Client: A phenylalanine on a helix of my target, an HPt domain-containing protein, lies against hydrophobic side chains of my 69-residue minibinder.

The target is: MKSTKFIDISELEDIFGEMDNSETCETVESLQADFILKLSVLTNCVEQNDISTFKLNAHSLKSNCCYLGATELNQNSYQLELTTSFKDDNFSSNWATFKNTFDSTMSEIQETIEQLK

The starting binder is: MLEELIESIEELVKDDPESREAFEEFKEAVERSGGDHREVLRLLLEFSFQVPPFNDDIFELIKKFARSN

Structure prediction before any mutation:
Amino acid sequence: MKSTKFIDISELEDIFGEMDNSETCETVESLQADFILKLSVLTNCVEQNDISTFKLNAHSLKSNCCYLGATELNQNSYQLELTTSFKDDNFSSNWATFKNTFDSTMSEIQETIEQLK
Amino acid sequence: MLEELIESIEELVKDDPESREAFEEFKEAVERSGGDHREVLRLLLEFSFQVPPFNDDIFELIKKFARSN
Repeated sequence: MKSTKFIDISELEDIFGEMDNSETCETVESLQADFILKLSVLTNCVEQNDISTFKLNAHSLKSNCCYLGATELNQNSYQLELTTSFKDDNFSSNWATFKNTFDSTMSEIQETIEQLK
Repeated sequence: MLEELIESIEELVKDDPESREAFEEFKEAVERSGGDHREVLRLLLEFSFQVPPFNDDIFELIKKFARSN
């Protein structure tokens, strides 16, 4: 049985106030699109050795996790935000962990969108 | 209030040219919306995507504005 441990969309009501399913779906879709864009930016930063842009976008992703109560992805993004070199011993591990959590979080987001439609 | 929100963002982004550019677009979109409370919140969320250095500050402003209805 699938868990909802990666997101908690009741956070949207806490932040934005009451929303109907259509408004909620639209907001979740906007966040989903930004998460996907941010992953692409982060990946390119690793390829281009652009630490500064990487840290800024990890910070942004960390912040946006709060809208969806995405606590694990939030913590993983925080670890990425602390990156000072892509050659650090633990960056490879942090990056792999982040991507695994990202995939699980995106699956729950997509399931949520399908349920709201 | 909407005026207070706009002033807070202007002060926040004043020294970052890219964020100021995004802020001008945000202001224009808010004007087109007529200041509709729900639409301003949606525009504010979208604005936050464009200003990574200020995401946490925008998050707090969203919470404040949502409660000011």

Consultant: That is target Phe16, met by binder Leu41, Leu45, Ile62 and Ala66. The binder engages through helices 3 and 4 and the loop between them. All structures and outcomes here are computed, with no experiment behind them. Each step is compared with the template, meaning the best design so far.

Client: Does D56E compromise recognition of the target?

Consultant: No, predicted recognition improves, and the mutation enters the template. On binder helix 4, Asp56 hydrogen-bonds to target Ser63, whereas Glu56 rests against target His59. The extra methylene may let the acid settle more comfortably.

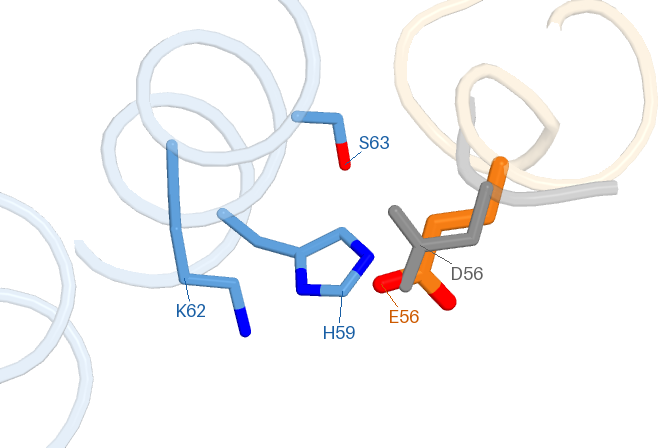
D56E near target His59, Lys62 and Ser63, with the old side chain gray, the new one orange and target residues blue. In every panel, a dashed line is a polar contact in that particular model; the description keeps to bonds found in a majority of the models.

Client: Does the N55S variant lose or gain affinity?

Consultant: It gains predicted affinity and becomes the template. Serine, on helix 4, keeps asparagine's hydrogen bond and packing with target Ser60 but drops its contact with Ser63. Elsewhere, binder Phe49 gains a backbone hydrogen bond to target Lys38, and binder Arg38 leaves target Glu23. A smaller residue may let the binder seat more closely.

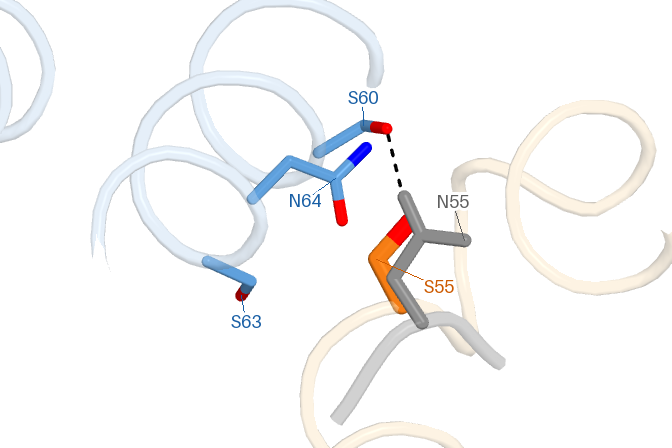
N55S beside target Ser60, Ser63 and Asn64.

Client: Do L45V, E46D and E56Q together weaken or strengthen binding?

Consultant: They weaken predicted binding greatly, so the template stands. On helix 3, Val45 keeps target Tyr67 but trades Leu31 for Phe16, and the shorter Asp46 loses the hydrogen bond to target Ser30. Gln56 adds a hydrogen bond to target Ser63. Reduced reach from helix 3 is a plausible cause, but this step isolates no single mutation.

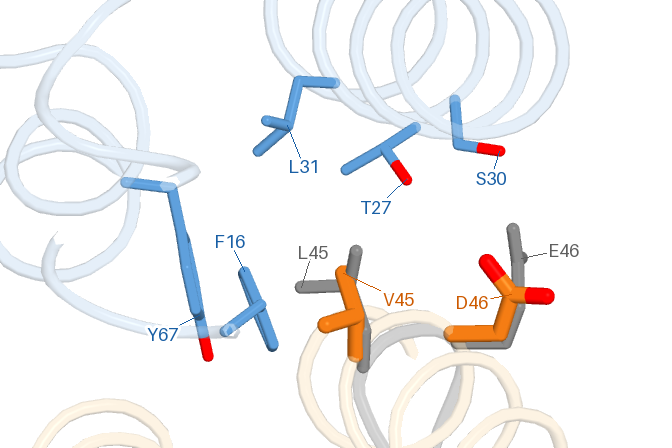
L45V and E46D with target Phe16, Ser30, Leu31 and Tyr67.

Client: Does L45M make this a better binder?

Consultant: No, a worse one in the model. Methionine retains leucine's contacts with target Leu31 and Tyr67 and adds Phe16 and Thr27, but binder Ile62 loses touch with Phe16. The longer, flexible chain may disturb neighboring packing, and Leu45 stays.

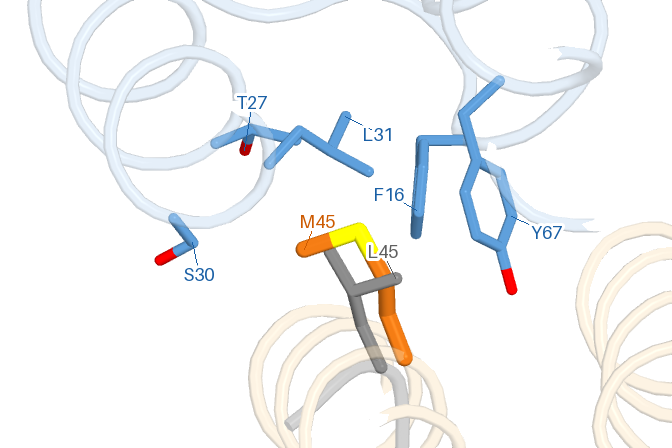
L45M among target Phe16, Thr27, Leu31 and Tyr67.

Client: How would you describe the impact of S55L on binding?

Consultant: Strongly negative, as predicted here. Leucine touches target Ser60 and Ser63 but cannot supply serine's hydrogen bond to Ser60. Binder Arg38 regains target Glu23, while the Phe49 backbone bond to target Lys38 disappears. This suggests that bulk at 55 props the surfaces apart.

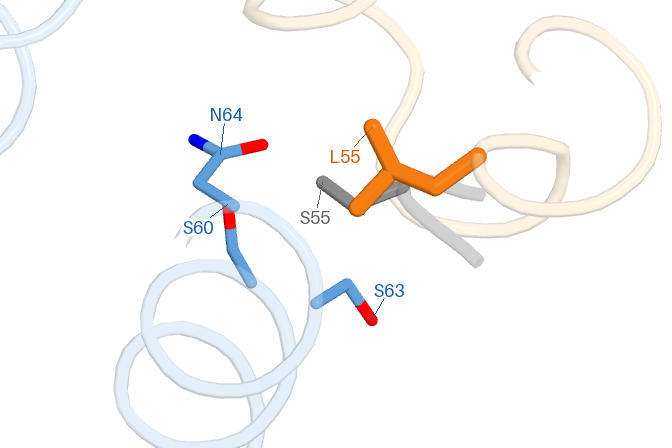
S55L facing target Ser60, Ser63 and Asn64.

Client: Would L41A tighten or loosen the grip on the target?

Consultant: Loosen it, the prediction says. This helix 3 position touches target Phe16 either way, but a methyl group probably covers the aromatic ring less well than leucine does.

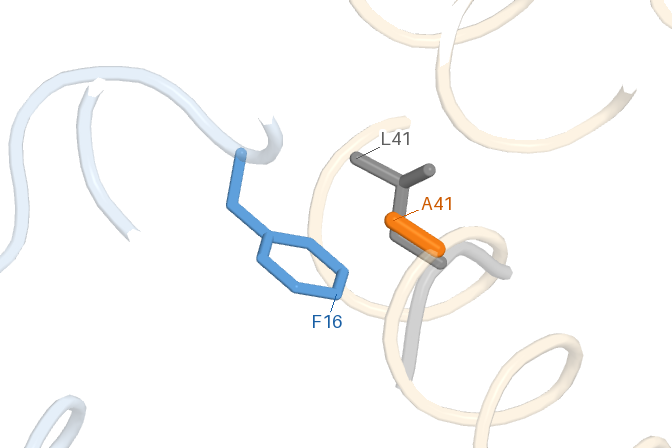
L41A next to target Phe16.

Client: Does F49L compromise recognition?

Consultant: No, modelled recognition is about the same, and the template keeps Phe49. Its ring, on helix 3, spans target Ser30, Leu31, Asp34 and Asn64. Leucine holds only Ser30 and Asp34 and loses the backbone bond to target Lys38. A new backbone hydrogen bond from binder Ser55 to target Ser63 may compensate.

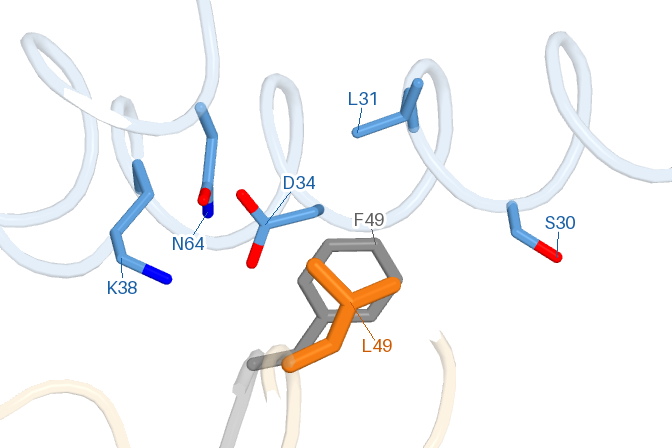
F49L with target Ser30, Leu31, Asp34, Lys38 and Asn64.

Client: Does the I6L variant lose or gain affinity?

Consultant: Neither is predicted, so Ile6 stays. This helix 1 position has no lasting contact with the target as either residue.

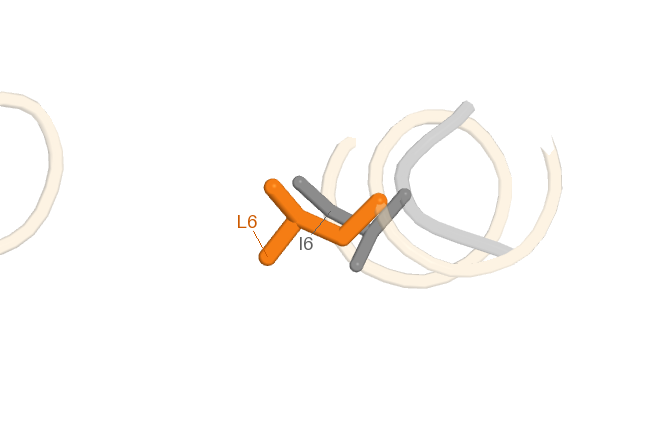
I6L, with no target residue close enough to draw.

Client: Do R38K, E46L and S55A weaken or strengthen binding?

Consultant: They strengthen computed binding, and all enter the template. On helix 3, Arg38 hydrogen-bonds to the backbone of target Phe16 and Glu18, whereas lysine forms a salt bridge with target Glu23. Leu46 gives up the hydrogen bond to target Ser30 and only grazes it. Ala55 still nestles against target Ser60, exchanging the hydrogen bond there for a backbone bond to Ser63. Charge pairing and a compact residue at 55 could both help, but the credit belongs to the group.

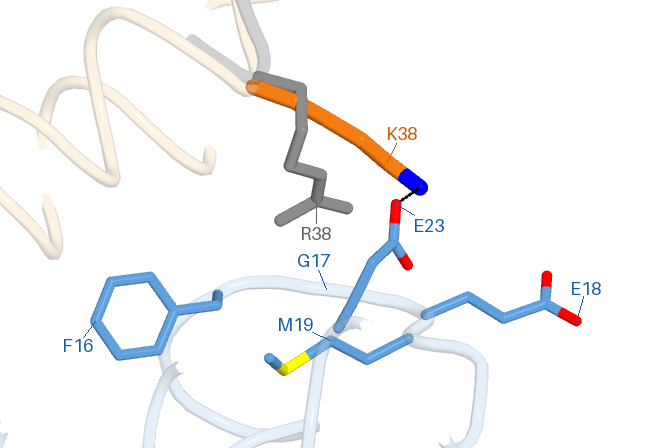
R38K near target Phe16, Glu18 and Glu23.

Client: On this template, does F49L make a better binder?

Consultant: No, a worse one by prediction. Leucine touches target Asp34 and Asn64 but loses Ser30, Leu31 and the backbone bond to target Lys38. Binder Leu45 also loses Leu31, although binder Ser48 gains a hydrogen bond to target Tyr67. Position 55 already has its backbone bond to target Ser63, so that compensation may no longer be available. A mutation tolerated in one background can be costly in another.

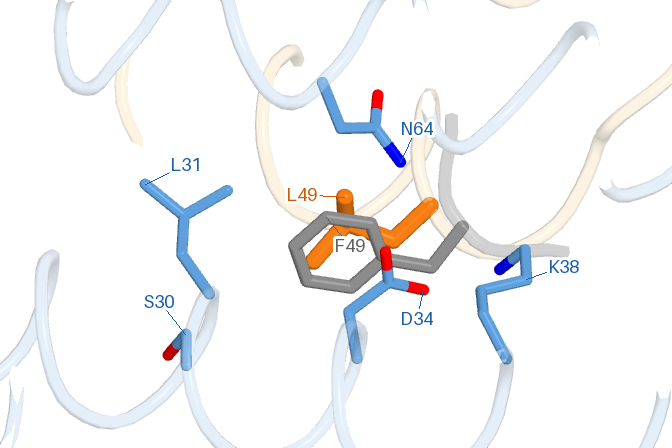
F49L amid target Ser30, Leu31, Asp34, Lys38 and Asn64.

Client: What is the impact of S48M on binding?

Consultant: Strongly negative in the model. Ser48, on helix 3, only brushes target Asn64 and Tyr67, while methionine presses against both. Binder Glu56 picks up target His59, but Leu45 loses target Leu31, Ile62 loses target Phe16, and Ala55 loses its backbone bond. The larger side chain seems to act as a wedge.

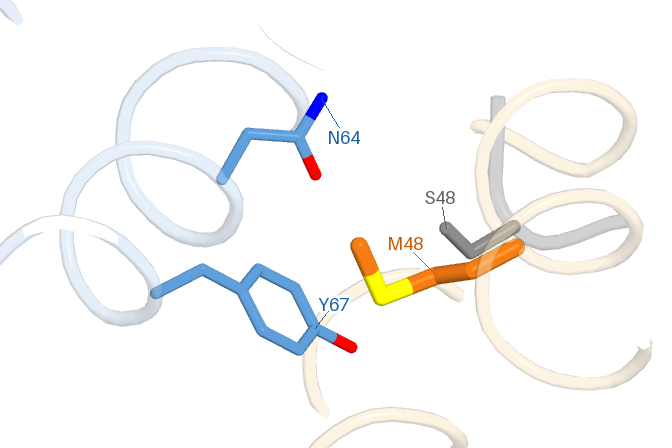
S48M beside target Asn64 and Tyr67.

Client: Would A55D tighten or loosen the grip?

Consultant: It is expected to loosen it. Aspartate hydrogen-bonds to target His59 and Ser63, and binder Lys63 reaches target Ile15, but alanine's packing against target Ser60 goes. The new bonds may not repay the cost of fitting a larger, charged group into a close space.

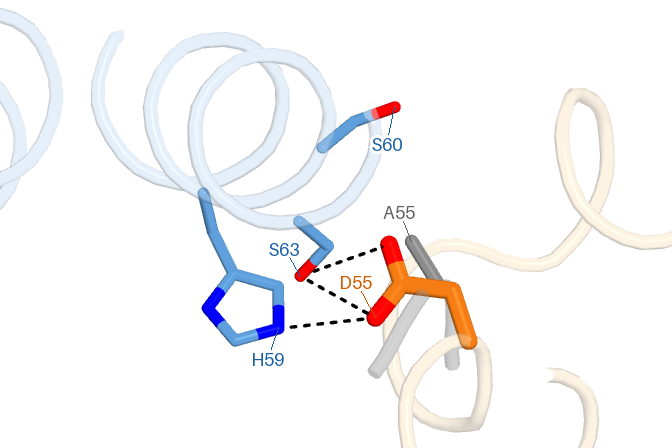
A55D with target His59, Ser60 and Ser63.

Client: Do R42F, A55S and I62L compromise recognition?

Consultant: No, predicted recognition is essentially unaffected, and the template stands. On helix 3, Arg42 skims target Glu26, while phenylalanine lies against Glu26 and Ser30. Ser55 hydrogen-bonds to target Ser60 in place of the backbone bond to Ser63. On helix 4, Leu62 keeps isoleucine's contacts with target Phe16 and Tyr67. Each mutation could be neutral, or their effects could cancel.

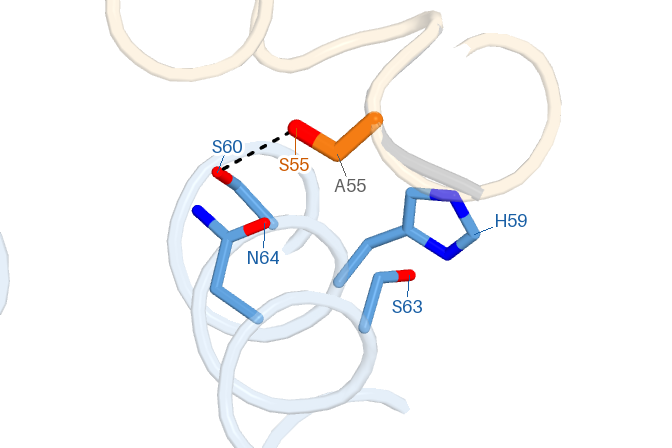
A55S near target His59, Ser60, Ser63 and Asn64.

Client: Does the D36E variant lose or gain affinity?

Consultant: Computed affinity holds about level, so Asp36 stays. This binder loop position keeps its charge, and neither acid makes steady contact with the target.

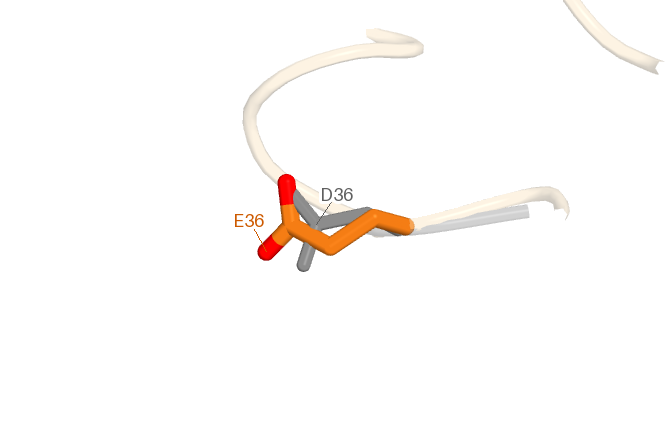
D36E, with no target residue near enough to show.

Client: Does E56R weaken or strengthen binding?

Consultant: Neither; predicted binding is steady. In this template, Glu56 makes only glancing contact with target His59, Lys62 and Ser63. Arg56 gains a backbone hydrogen bond to Ser63 as Ala55 loses its own, and binder Lys63 meets target Ile15. Tolerance of a reversal suggests that charge matters little here.

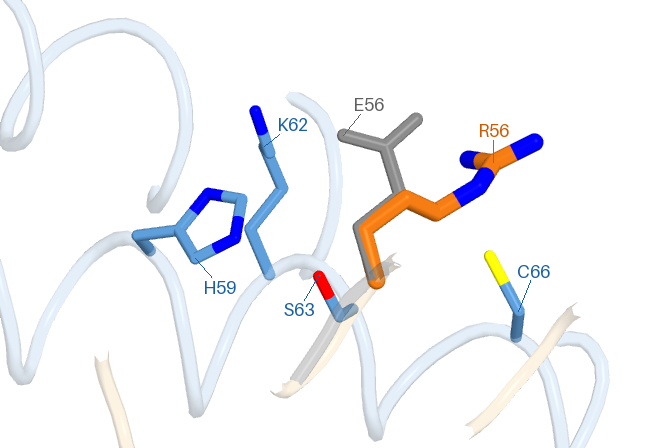
E56R alongside target His59, Lys62, Ser63 and Cys66.

Client: Does E56Q alone make this a better binder?

Consultant: No, it is modelled as about the same. Glutamine replaces those glancing contacts with backbone and side-chain hydrogen bonds to target Ser63, while Ala55 loses its bond there. That hints that L45V, E46D or both drive the loss when combined with E56Q, though the template differs.

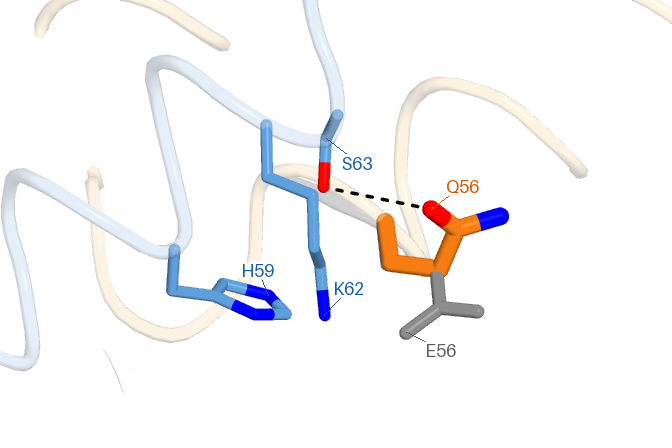
E56Q by target His59, Lys62 and Ser63.

Client: How would you describe the impact of E56T?

Consultant: Negligible, going by the prediction, so Glu56 remains. Threonine hydrogen-bonds to target His59, which glutamate hardly touches. Such a bond may simply replace one with water, for little net gain.

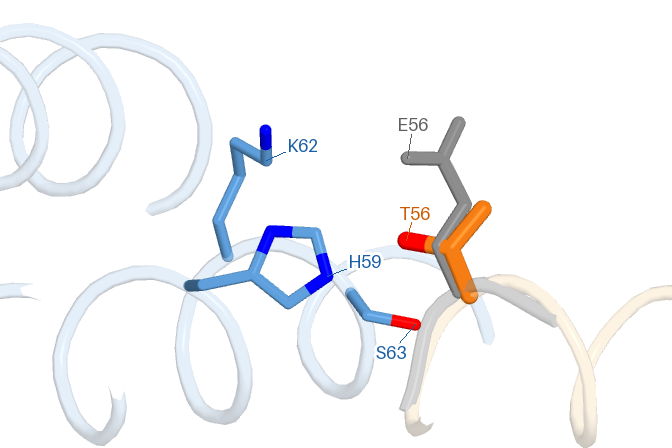
E56T with target His59, Lys62 and Ser63.

Client: Would I62P tighten or loosen the grip?

Consultant: Loosen it greatly, in the model. Ile62 lies against target Phe16 and Tyr67, whereas proline has no stable target contact, and Ala55 loses its backbone bond too. Proline lacks the amide hydrogen that a helix relies on, so it probably distorts helix 4 as well as removing hydrophobic cover.

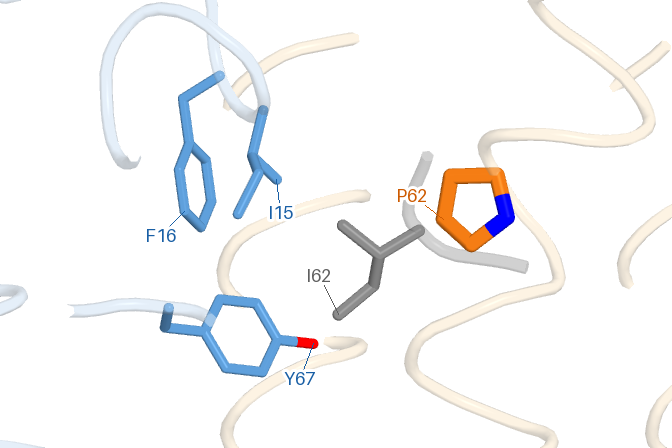
I62P near target Ile15, Phe16 and Tyr67.

Client: Does P52T compromise recognition?

Consultant: Yes, predicted recognition suffers. Pro52, in the binder loop between helices 3 and 4, rests on target Leu56. Threonine keeps that contact and adds target Asn57 and Ser60, so the contacts don't explain the loss. Proline's rigidity may help shape the loop.

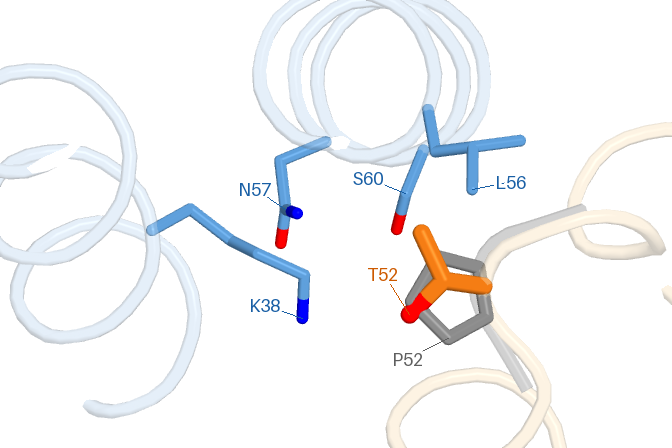
P52T beside target Lys38, Leu56, Asn57 and Ser60.

Client: Which design comes out best overall?

Consultant: The one carrying R38K, E46L, N55A and D56E, with position 55 reached by way of serine. It is predicted to bind far better than the start, and its interface is modelled with confidence.

Its sequence is: MLEELIESIEELVKDDPESREAFEEFKEAVERSGGDHKEVLRLLLLFSFQVPPFAEDIFELIKKFARSN

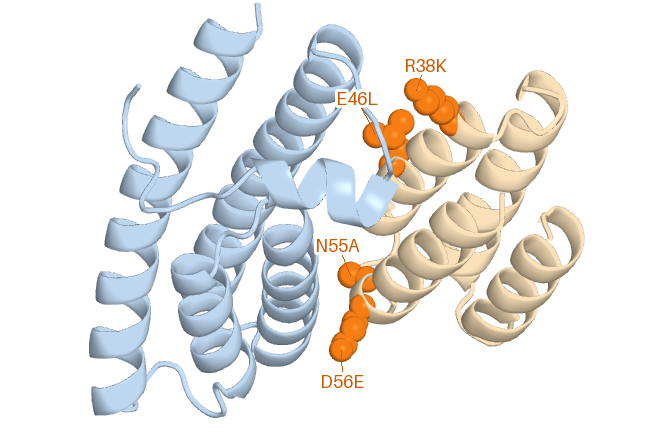
The whole final complex, with the target pale blue, the binder pale orange and side chains that differ from the start as orange spheres.

Client: What does this target want from a binder?

Consultant: The predictions favor hydrophobic cover over target Phe16 and Tyr67, supplied by binder Leu41, Leu45 and Ile62. Binder Phe59, never varied, extends it across target Ile15, Cys66 and Tyr67. They also favor an aromatic ring at binder position 49, spanning target Ser30, Leu31, Asp34 and Asn64, and proline at 52, which joins Pro53 against target Leu56.

Binder positions 48 and 55 do best small, with serine at 48 and alanine or serine at 55. Lysine at 38, paired with target Glu23, and leucine at 46 are supported only in combination with Ala55. At binder position 56, glutamate beats aspartate, and arginine, glutamine and threonine serve about as well as glutamate.

The predictions argue against bulk at 48 or 55, aspartate at 55, alanine at 41, methionine at 45, leucine at 49, shortening 45 and 46 together, and proline at 62. Added contacts are a poor guide on their own, especially when the existing hydrophobic packing gives way to make room for them.